Binder swaps against an MmcB family DNA repair protein

A phenylalanine on one of the target's helices is the landmark of this site, with nonpolar side chains around it and charged ones toward the edges. The target is an MmcB family DNA repair protein from Bacteroidota, possibly a single domain of it, and the binder is a 91-residue minibinder. All structures and effects described here come from a structural model and, though plausible, have not been verified by experiment.

Target sequence: MFETELDMSLKFEQYLKANFGSTFIKECQGLFGVPDFLFYVKQKKETSVIAFELKLKNWQRAAKQAFRYKMFSNTSYVVLPEATVGNALANIELFQKYNIGLAKFDMNGSFAILFKPKPTLPYSEELNKKVLSSVDFSRKRTRNAGVFFD

Starting binder: MSAREQRLLDENRARLSRILDQVERDIKDPSQIRPDFDRENASSQEKIDYIQNQLLPALRAAAAKADARQKKKFTETRAELVDLLWDISDQ

The predicted pose of the binder on its target:
Amino acid sequence: MFETELDMSLKFEQYLKANFGSTFIKECQGLFGVPDFLFYVKQKKETSVIAFELKLKNWQRAAKQAFRYKMFSNTSYVVLPEATVGNALANIELFQKYNIGLAKFDMNGSFAILFKPKPTLPYSEELNKKVLSSVDFSRKRTRNAGVFFD
Amino acid sequence: MSAREQRLLDENRARLSRILDQVERDIKDPSQIRPDFDRENASSQEKIDYIQNQLLPALRAAAAKADARQKKKFTETRAELVDLLWDISDQ
């Protein structure tokens, strides 16, 4: 069990680096809400943006925030500890209805996607461009990121 | 239905109506918006579907053709619709 959201966030950061790459920004400001992580996946001509919202328990607040991130992201995920994810699973219809991802993440660094959203165009191309222009990951690589999209 | 629930419904209906009036003034091609949407009698699910499947996409398309000032205005309108969509679903 994570003691704090900071503990969970630090562990999740290491998980992302170890398994997918370092193409992310933590707590990006100036958007519509503040996602815990924005993870960037470069494809042929386009860069896809994944937003992650981490919470210890409050899945409803996390889901609202993840939905707001669709203004600039192609997909958004709520990430909850194994110990608390059961309440969100009991309400999976909400995640399906709003096309919000649900994942669990535990102290052992184990991550599993429980509902995978379909990628969509961000509601605001302008905010999406702002997110994409704030970083240059051209020299960095991602791997195994297809798990978020397929 | 409780008095609180009815008040929330009325408030969200008024919010949507105000936004639709603004959109109708701002979008030059009315074929991008379903003209027969029933603001007064639509169910919560019909409002959600309309916002999600018609209104948000239309505003994205309109913003793609707009100048910088209008693009910003359309982004603010979409942000309001995203929050309204959630509030309707939560009522």
């Amino acid at each position: 069990m994570f003691e704090t959201e900071l503990d969970m966030s630090l562990k999740f950061e290491q998980y992302l680096k170890a398994n997918f790459g370092s193409t992310f920004i933590k707590e990006c400001q100036g958007l519509f809400g503040v996602p815990d992580f924005l993870f960037y996946v470069k494809q042929k001509k386009e860069t896809s943006v994944i937003a992650f919202e981490l919470k210890l328990k409050n899945w409803q607040r996390a889901a609202k925030q993840a939905f707001r991130y669709k203004m600039f992201s192609n997909t958004s995920y709520v990430v909850l500890p194994e110990a608390t994810v059961g309440n969100a699973l009991a309400n999976i219809e909400l995640f399906q209805k709003y096309n919000i991802g649900l994942a669990k993440f535990d102290m052992n660094g184990s991550f599993a996607i429980l509902f995978k959203p379909k990628p969509t165009l961000p509601y605001s191309e302008e905010l999406n461009k702002k997110v994409l222009s704030s970083v240059d990951f051209s020299r960095k690589r991602t791997r195994n990121a297809g798990v978020f999209f397929d | 239905m409780s008095a609180r629930e009815q008040r929330l419904l009325d408030e969200n209906r008024a919010r949507l109506s105000r936004i639709l009036d603004q959109v109708e003034r701002d979008i030059k091609d009315p074929s991008q918006i379903r003209p027969d949407f029933d603001r007064e009698n639509a169910s919560s699910q019909e409002k959600i579907d309309y916002i999600q499947n018609q209104l948000l996409p239309a505003l994205r398309a309109a913003a793609a053709k707009a100048d910088a000032r209008q693009k910003k205005k359309f982004t603010e309108t979409r942000a309001e619709l995203v929050d309204l969509l959630w509030d309707i679903s939560d009522q």

The landmark is the target's Phe67, against which the binder's third helix lays Val82, Leu85 and Trp86. That helix also meets a target loop carrying Tyr123 and Ser124, as does the binder's second helix. Every swap is made in the binder and compared with the incumbent, the best design so far.

Trial 1 changes arginine 78 to glutamine, and computed binding goes up. From the third helix, the arginine packs against the target's Met71, Tyr123 and Ser124, hydrogen bonds to the Tyr123 backbone and forms a salt bridge with Glu126. Glutamine keeps the backbone bond and the Met71 and Ser124 contacts but drops the rest, and the binder's Thr75 loses its bond to Glu126. A shorter, neutral side chain may be cheaper to bury here. This design becomes the incumbent.

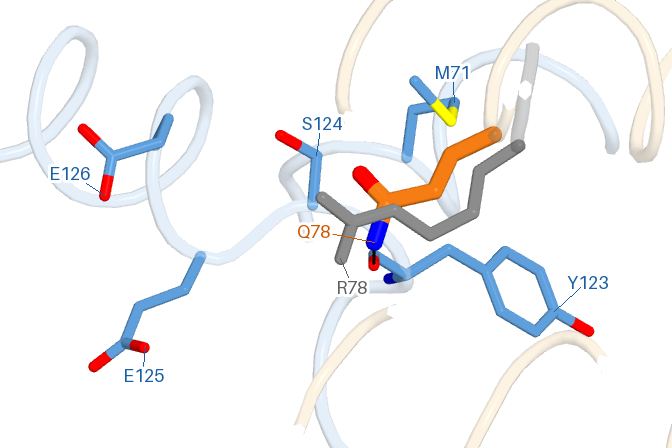
Arginine 78 to glutamine beside the target's Met71, Tyr123, Ser124 and Glu126, with the old side chain gray, the new one orange and target residues blue. Only one of the repeated predictions is pictured each time, with dashes for its possible hydrogen bonds; the discussion ignores those that don't recur across predictions.

Trial 2, aspartate 83 to tyrosine, is predicted to impair binding. This third-helix aspartate rests on the target's Phe32 and pairs with its Arg68. Tyrosine packs against both without the salt bridge, and the binder's Gln52 gains a bond to the target's Lys97 backbone. The ring may be too bulky for this spot.

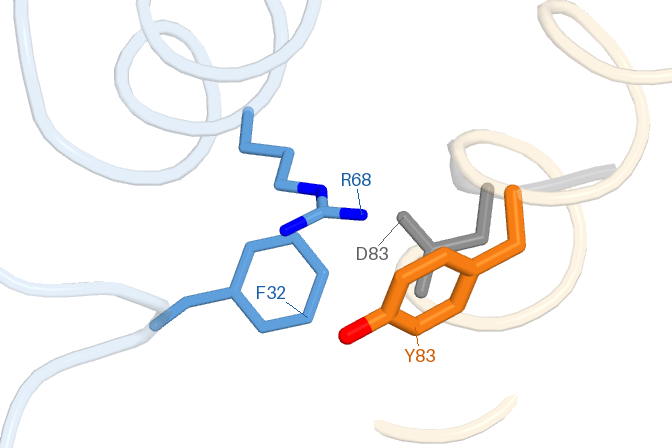
Aspartate 83 to tyrosine, with the target's Phe32 and Arg68.

In trial 3, alanine 79 to leucine gives what is expected to be a weaker binder. Both side chains touch the target's Phe32, and leucine also reaches its Met71. However, the binder's Val82, a helical turn away, loses Phe32, which suggests that leucine crowds an already snug fit.

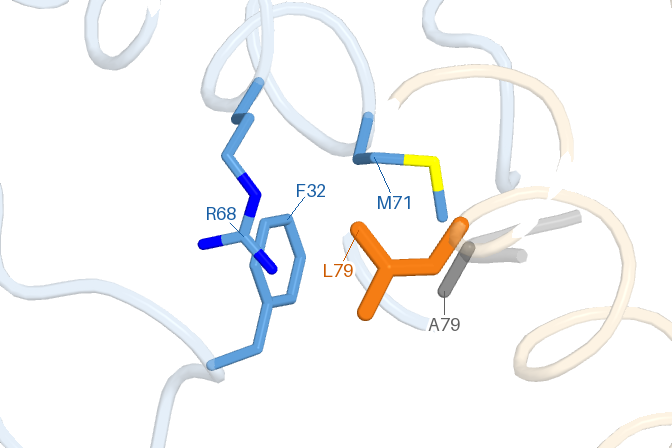
Alanine 79 to leucine, with the target's Phe32, Arg68 and Met71.

Trial 4 takes arginine 60 to methionine, and computed binding barely moves. On the second helix, arginine lies along the target's Leu121 and Glu125 and hydrogen bonds to the Pro122 backbone. Methionine packs on Leu121 and Tyr123 instead, while the binder's Lys71 shifts its salt bridge from Glu126 to Glu125. Nonpolar packing perhaps offsets the lost bond. The incumbent stays.

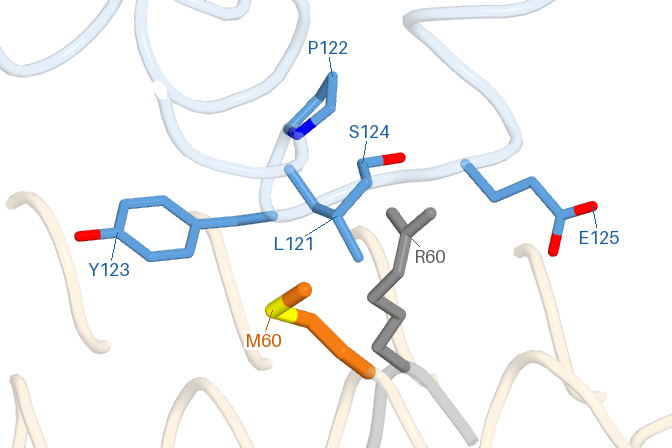
Arginine 60 to methionine, with the target's Leu121 through Glu125.

Trial 5 is aspartate 83 to serine, and the predicted effect is negative. Serine only grazes the target's Phe32 and Arg68, giving up both packing and charge pairing, although the binder's Trp86 gains contact with the target's Ile100. Which change matters cannot be told from this swap.

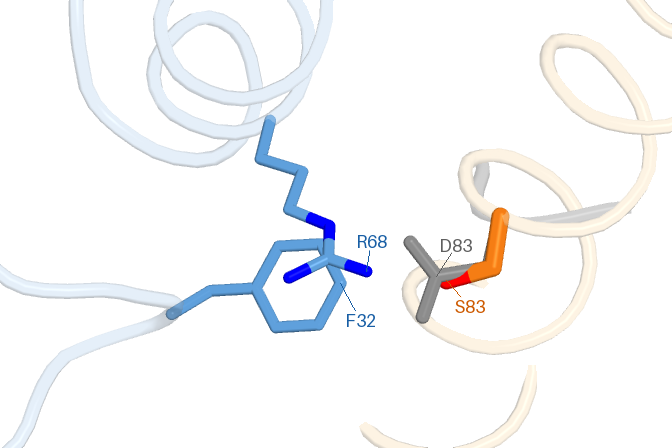
Aspartate 83 to serine, with the target's Phe32 and Arg68.

In trial 6, aspartate 90 to glutamine is predicted to improve binding. At the end of the third helix, aspartate has no lasting contact with the target, and glutamine merely brushes its Leu94. The binder's Trp86 gains the target's Ile100, while its Ser89 loses a hydrogen bond to the target's Tyr98. Removing a charge beside a nonpolar patch may help, but the contacts explain little. The new incumbent carries Gln78 and Gln90.

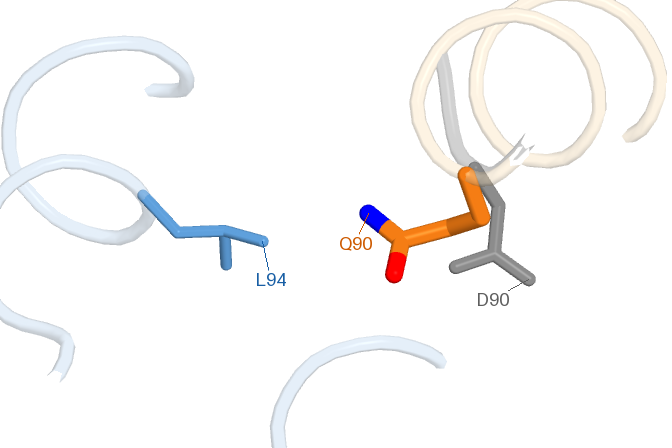
Aspartate 90 to glutamine, with the target's Leu94.

With threonine 75 to tyrosine in trial 7, computed binding goes down. This third-helix threonine hydrogen bonds to the target's Ser124 and packs on Leu127. Tyrosine keeps Leu127 and reaches the target's Met71 but loses the bond, and the binder's Asp83 comes off Phe32. The large ring may nudge the helix out of place.

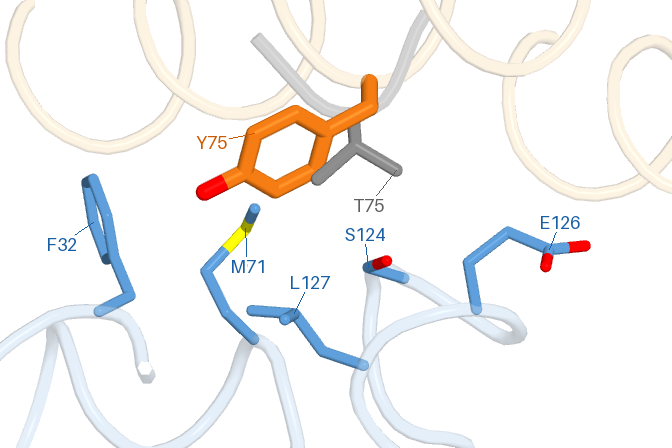
Threonine 75 to tyrosine, with the target's Phe32, Met71, Ser124 and Leu127.

Trial 8, alanine 64 to glutamate, is predicted to be harmless. The alanine, on the second helix, scarcely reaches the target's Glu125, and glutamate puts a like charge near it. Water probably screens the repulsion at this edge. With no gain, the swap is not kept.

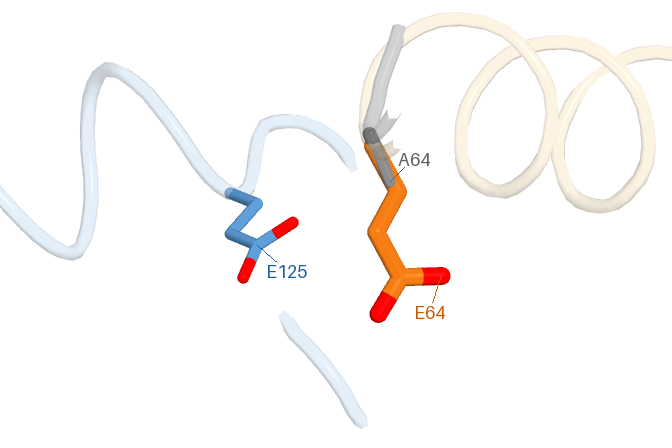
Alanine 64 to glutamate, with the target's Glu125.

Trial 9 changes aspartate 83 to asparagine and leaves computed binding about level. Asparagine has nearly the same shape, stays on the target's Phe32 and replaces the salt bridge to Arg68 with a hydrogen bond. The negative charge appears dispensable, and the incumbent stands.

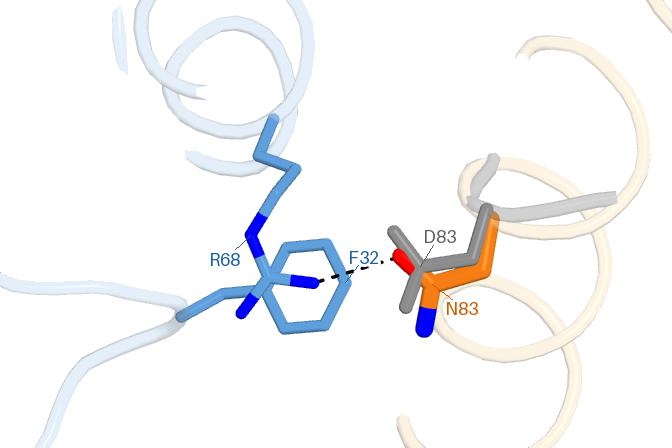
Aspartate 83 to asparagine, with the target's Phe32 and Arg68.

For trial 10, aspartate 83 to alanine, the predicted effect is neutral. Alanine makes only glancing contact with the target's Phe32 and none with Arg68, so losing the salt bridge cannot by itself explain serine's result. Alanine's greater preference for helices might, though the two were tried on different incumbents. Aspartate stays.

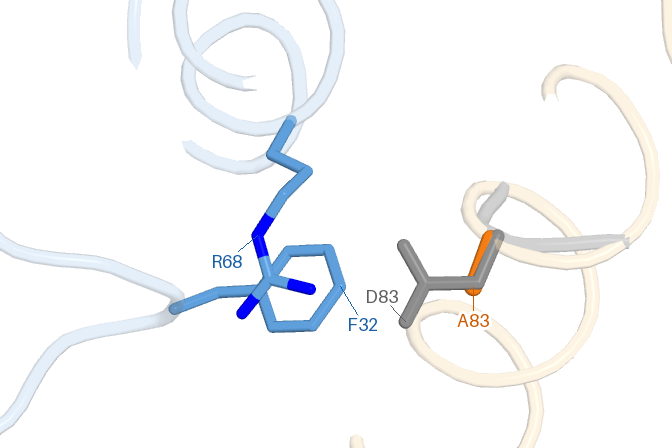
Aspartate 83 to alanine, with the target's Phe32 and Arg68.

In trial 11, arginine 60 to glutamate is expected to bind about as well as the incumbent. Glutamate leaves the target's Leu121 and Pro122, packs on Ser124 and Glu125, and bonds to the Glu125 backbone despite the like charge. Elsewhere the binder's Gln52 and Asp87 gain polar links to the target's Tyr123 and Lys64, while its Lys71 and Thr75 lose theirs to Glu126 and Ser124. These changes seem to cancel, and the swap is set aside.

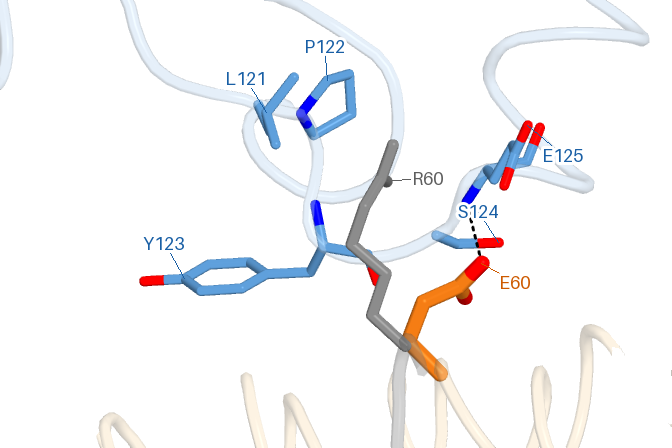
Arginine 60 to glutamate, with the target's Leu121 through Glu125.

Trial 12, leucine 85 to asparagine, makes little difference to computed binding. Like leucine, asparagine packs from the third helix on the target's Phe67 and Tyr98, and it adds a backbone hydrogen bond with Tyr98. The binder's Ile48 and Gln52 gain contacts as its Gln78 and Trp86 shed some, possibly balancing out. Leucine is retained.

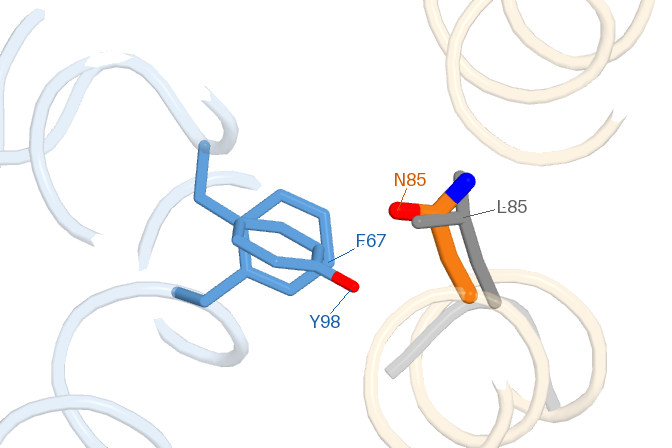
Leucine 85 to asparagine, with the target's Phe67 and Tyr98.

Trial 13 turns arginine 60 to serine, which is predicted to be harmful. Serine bonds to the target's Tyr123 backbone but loses all of arginine's packing. The binder's Gln52 and Gln78 gain hydrogen bonds, yet its Gln45, Thr75 and Leu85 lose their hold on the target's Lys97, Ser124 and Tyr98, respectively. Since methionine and glutamate are tolerated, length seems to matter more here than charge.

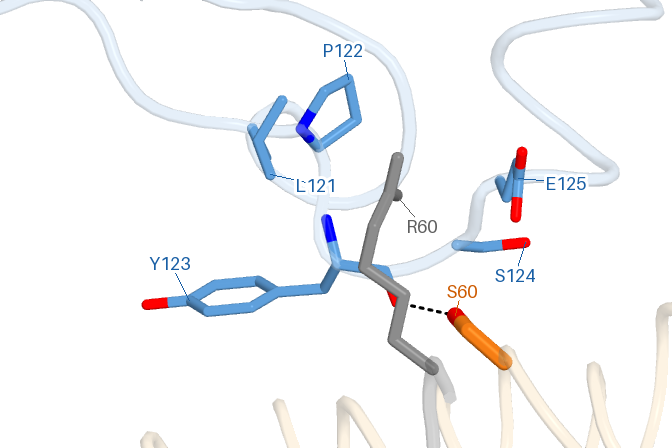
Arginine 60 to serine, with the target's Leu121 through Glu125.

Threonine 75 to phenylalanine, in trial 14, is expected to make a weaker binder. The ring packs on the target's Met71, Ser124 and Leu127 with no hydrogen bond. As with tyrosine, the binder's Asp83 leaves Phe32, and now its Gln78 also leaves Ser124. Both rings may displace their neighbors.

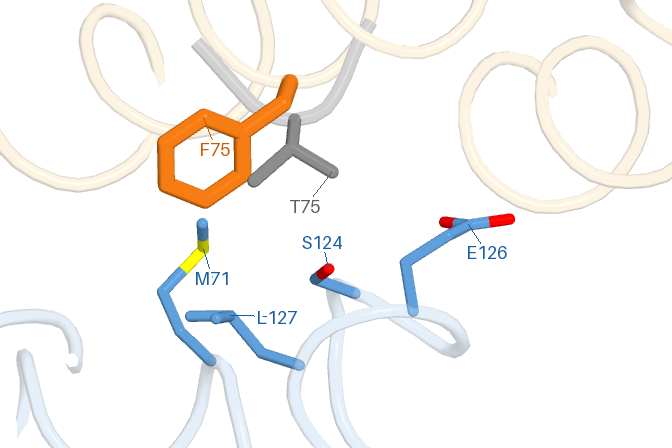
Threonine 75 to phenylalanine, with the target's Met71, Ser124 and Leu127.

Trial 15 swaps lysine 71 to arginine, and computed binding holds steady. From the third helix, either side chain lies against the target's Glu126 and forms a salt bridge with it. The two long, positive residues appear interchangeable, and lysine remains.

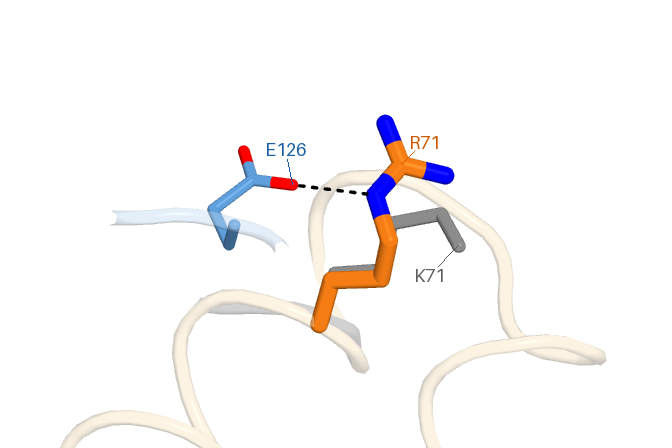
Lysine 71 to arginine, with the target's Glu126.

In trial 16, tryptophan 86 to methionine has a negative predicted effect. Tryptophan fills a pocket lined by the target's Ala63, Lys64, Phe67, Leu94, Tyr98 and Ile100, whereas methionine reaches only Lys64 and Phe67. New contacts elsewhere, including a salt bridge from the binder's Asp87 to Lys64, apparently cannot replace the broad ring's nonpolar packing.

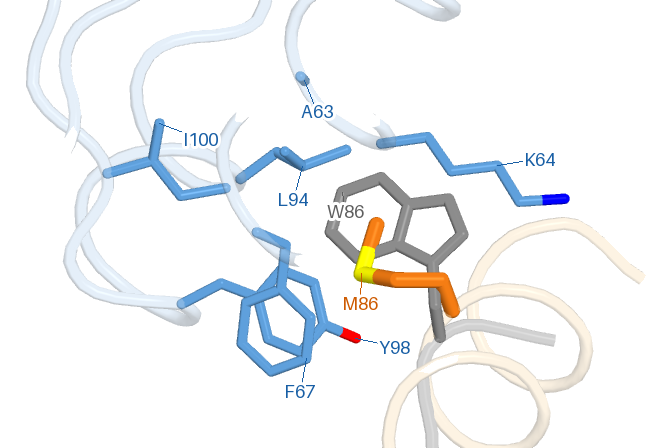
Tryptophan 86 to methionine, with the target's Ala63, Lys64, Phe67, Leu94, Tyr98 and Ile100.

Trial 17, threonine 75 to valine, leaves predicted binding essentially unchanged. Valine matches threonine's shape and packs on the target's Glu126 and Leu127 without bonding to Ser124. This points to bulk, more than the missing bond, as the trouble with the aromatic swaps. Threonine stays.

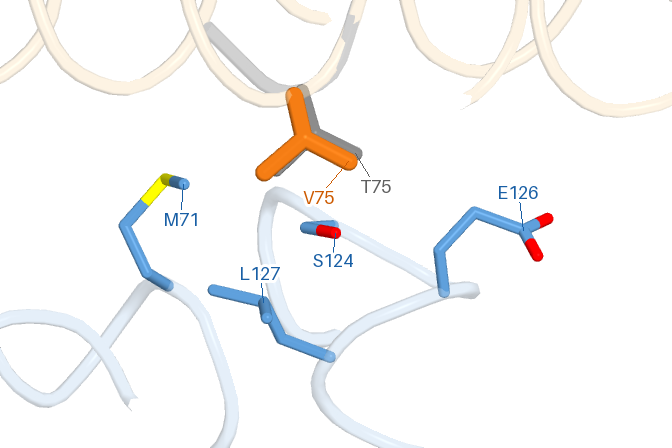
Threonine 75 to valine, with the target's Ser124, Glu126 and Leu127.

The best design carries arginine 78 to glutamine and aspartate 90 to glutamine. It is predicted to bind far better than the start, and its interface is modelled with confidence.

Final binder: MSAREQRLLDENRARLSRILDQVERDIKDPSQIRPDFDRENASSQEKIDYIQNQLLPALRAAAAKADARQKKKFTETQAELVDLLWDISQQ

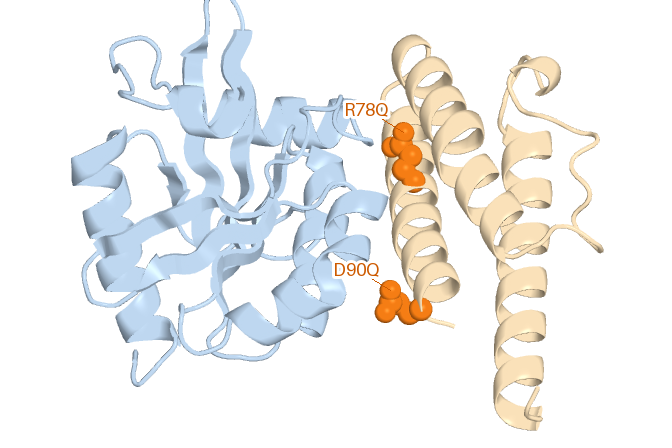
The final complex, with the target pale blue, the binder pale orange and the side chains that differ from the start as orange spheres.

For this target, the predictions favor a helix that sets tryptophan at binder position 86 into the pocket beside the target's Phe67, flanked by Val82 (never varied) and leucine or asparagine at 85. They prefer neutral glutamine at 78, bonded to the target's Tyr123 backbone, and at 90, near its Leu94. Binder positions 75 and 79 suit compact side chains, while 60 suits a long one, charged or not. Position 83 accepts aspartate, asparagine or alanine, and 71 either lysine or arginine. The choices to avoid are aromatic rings at 75, leucine at 79, tyrosine or serine at 83, serine at 60 and methionine at 86. Overall, fit appears to count for more than salt bridges.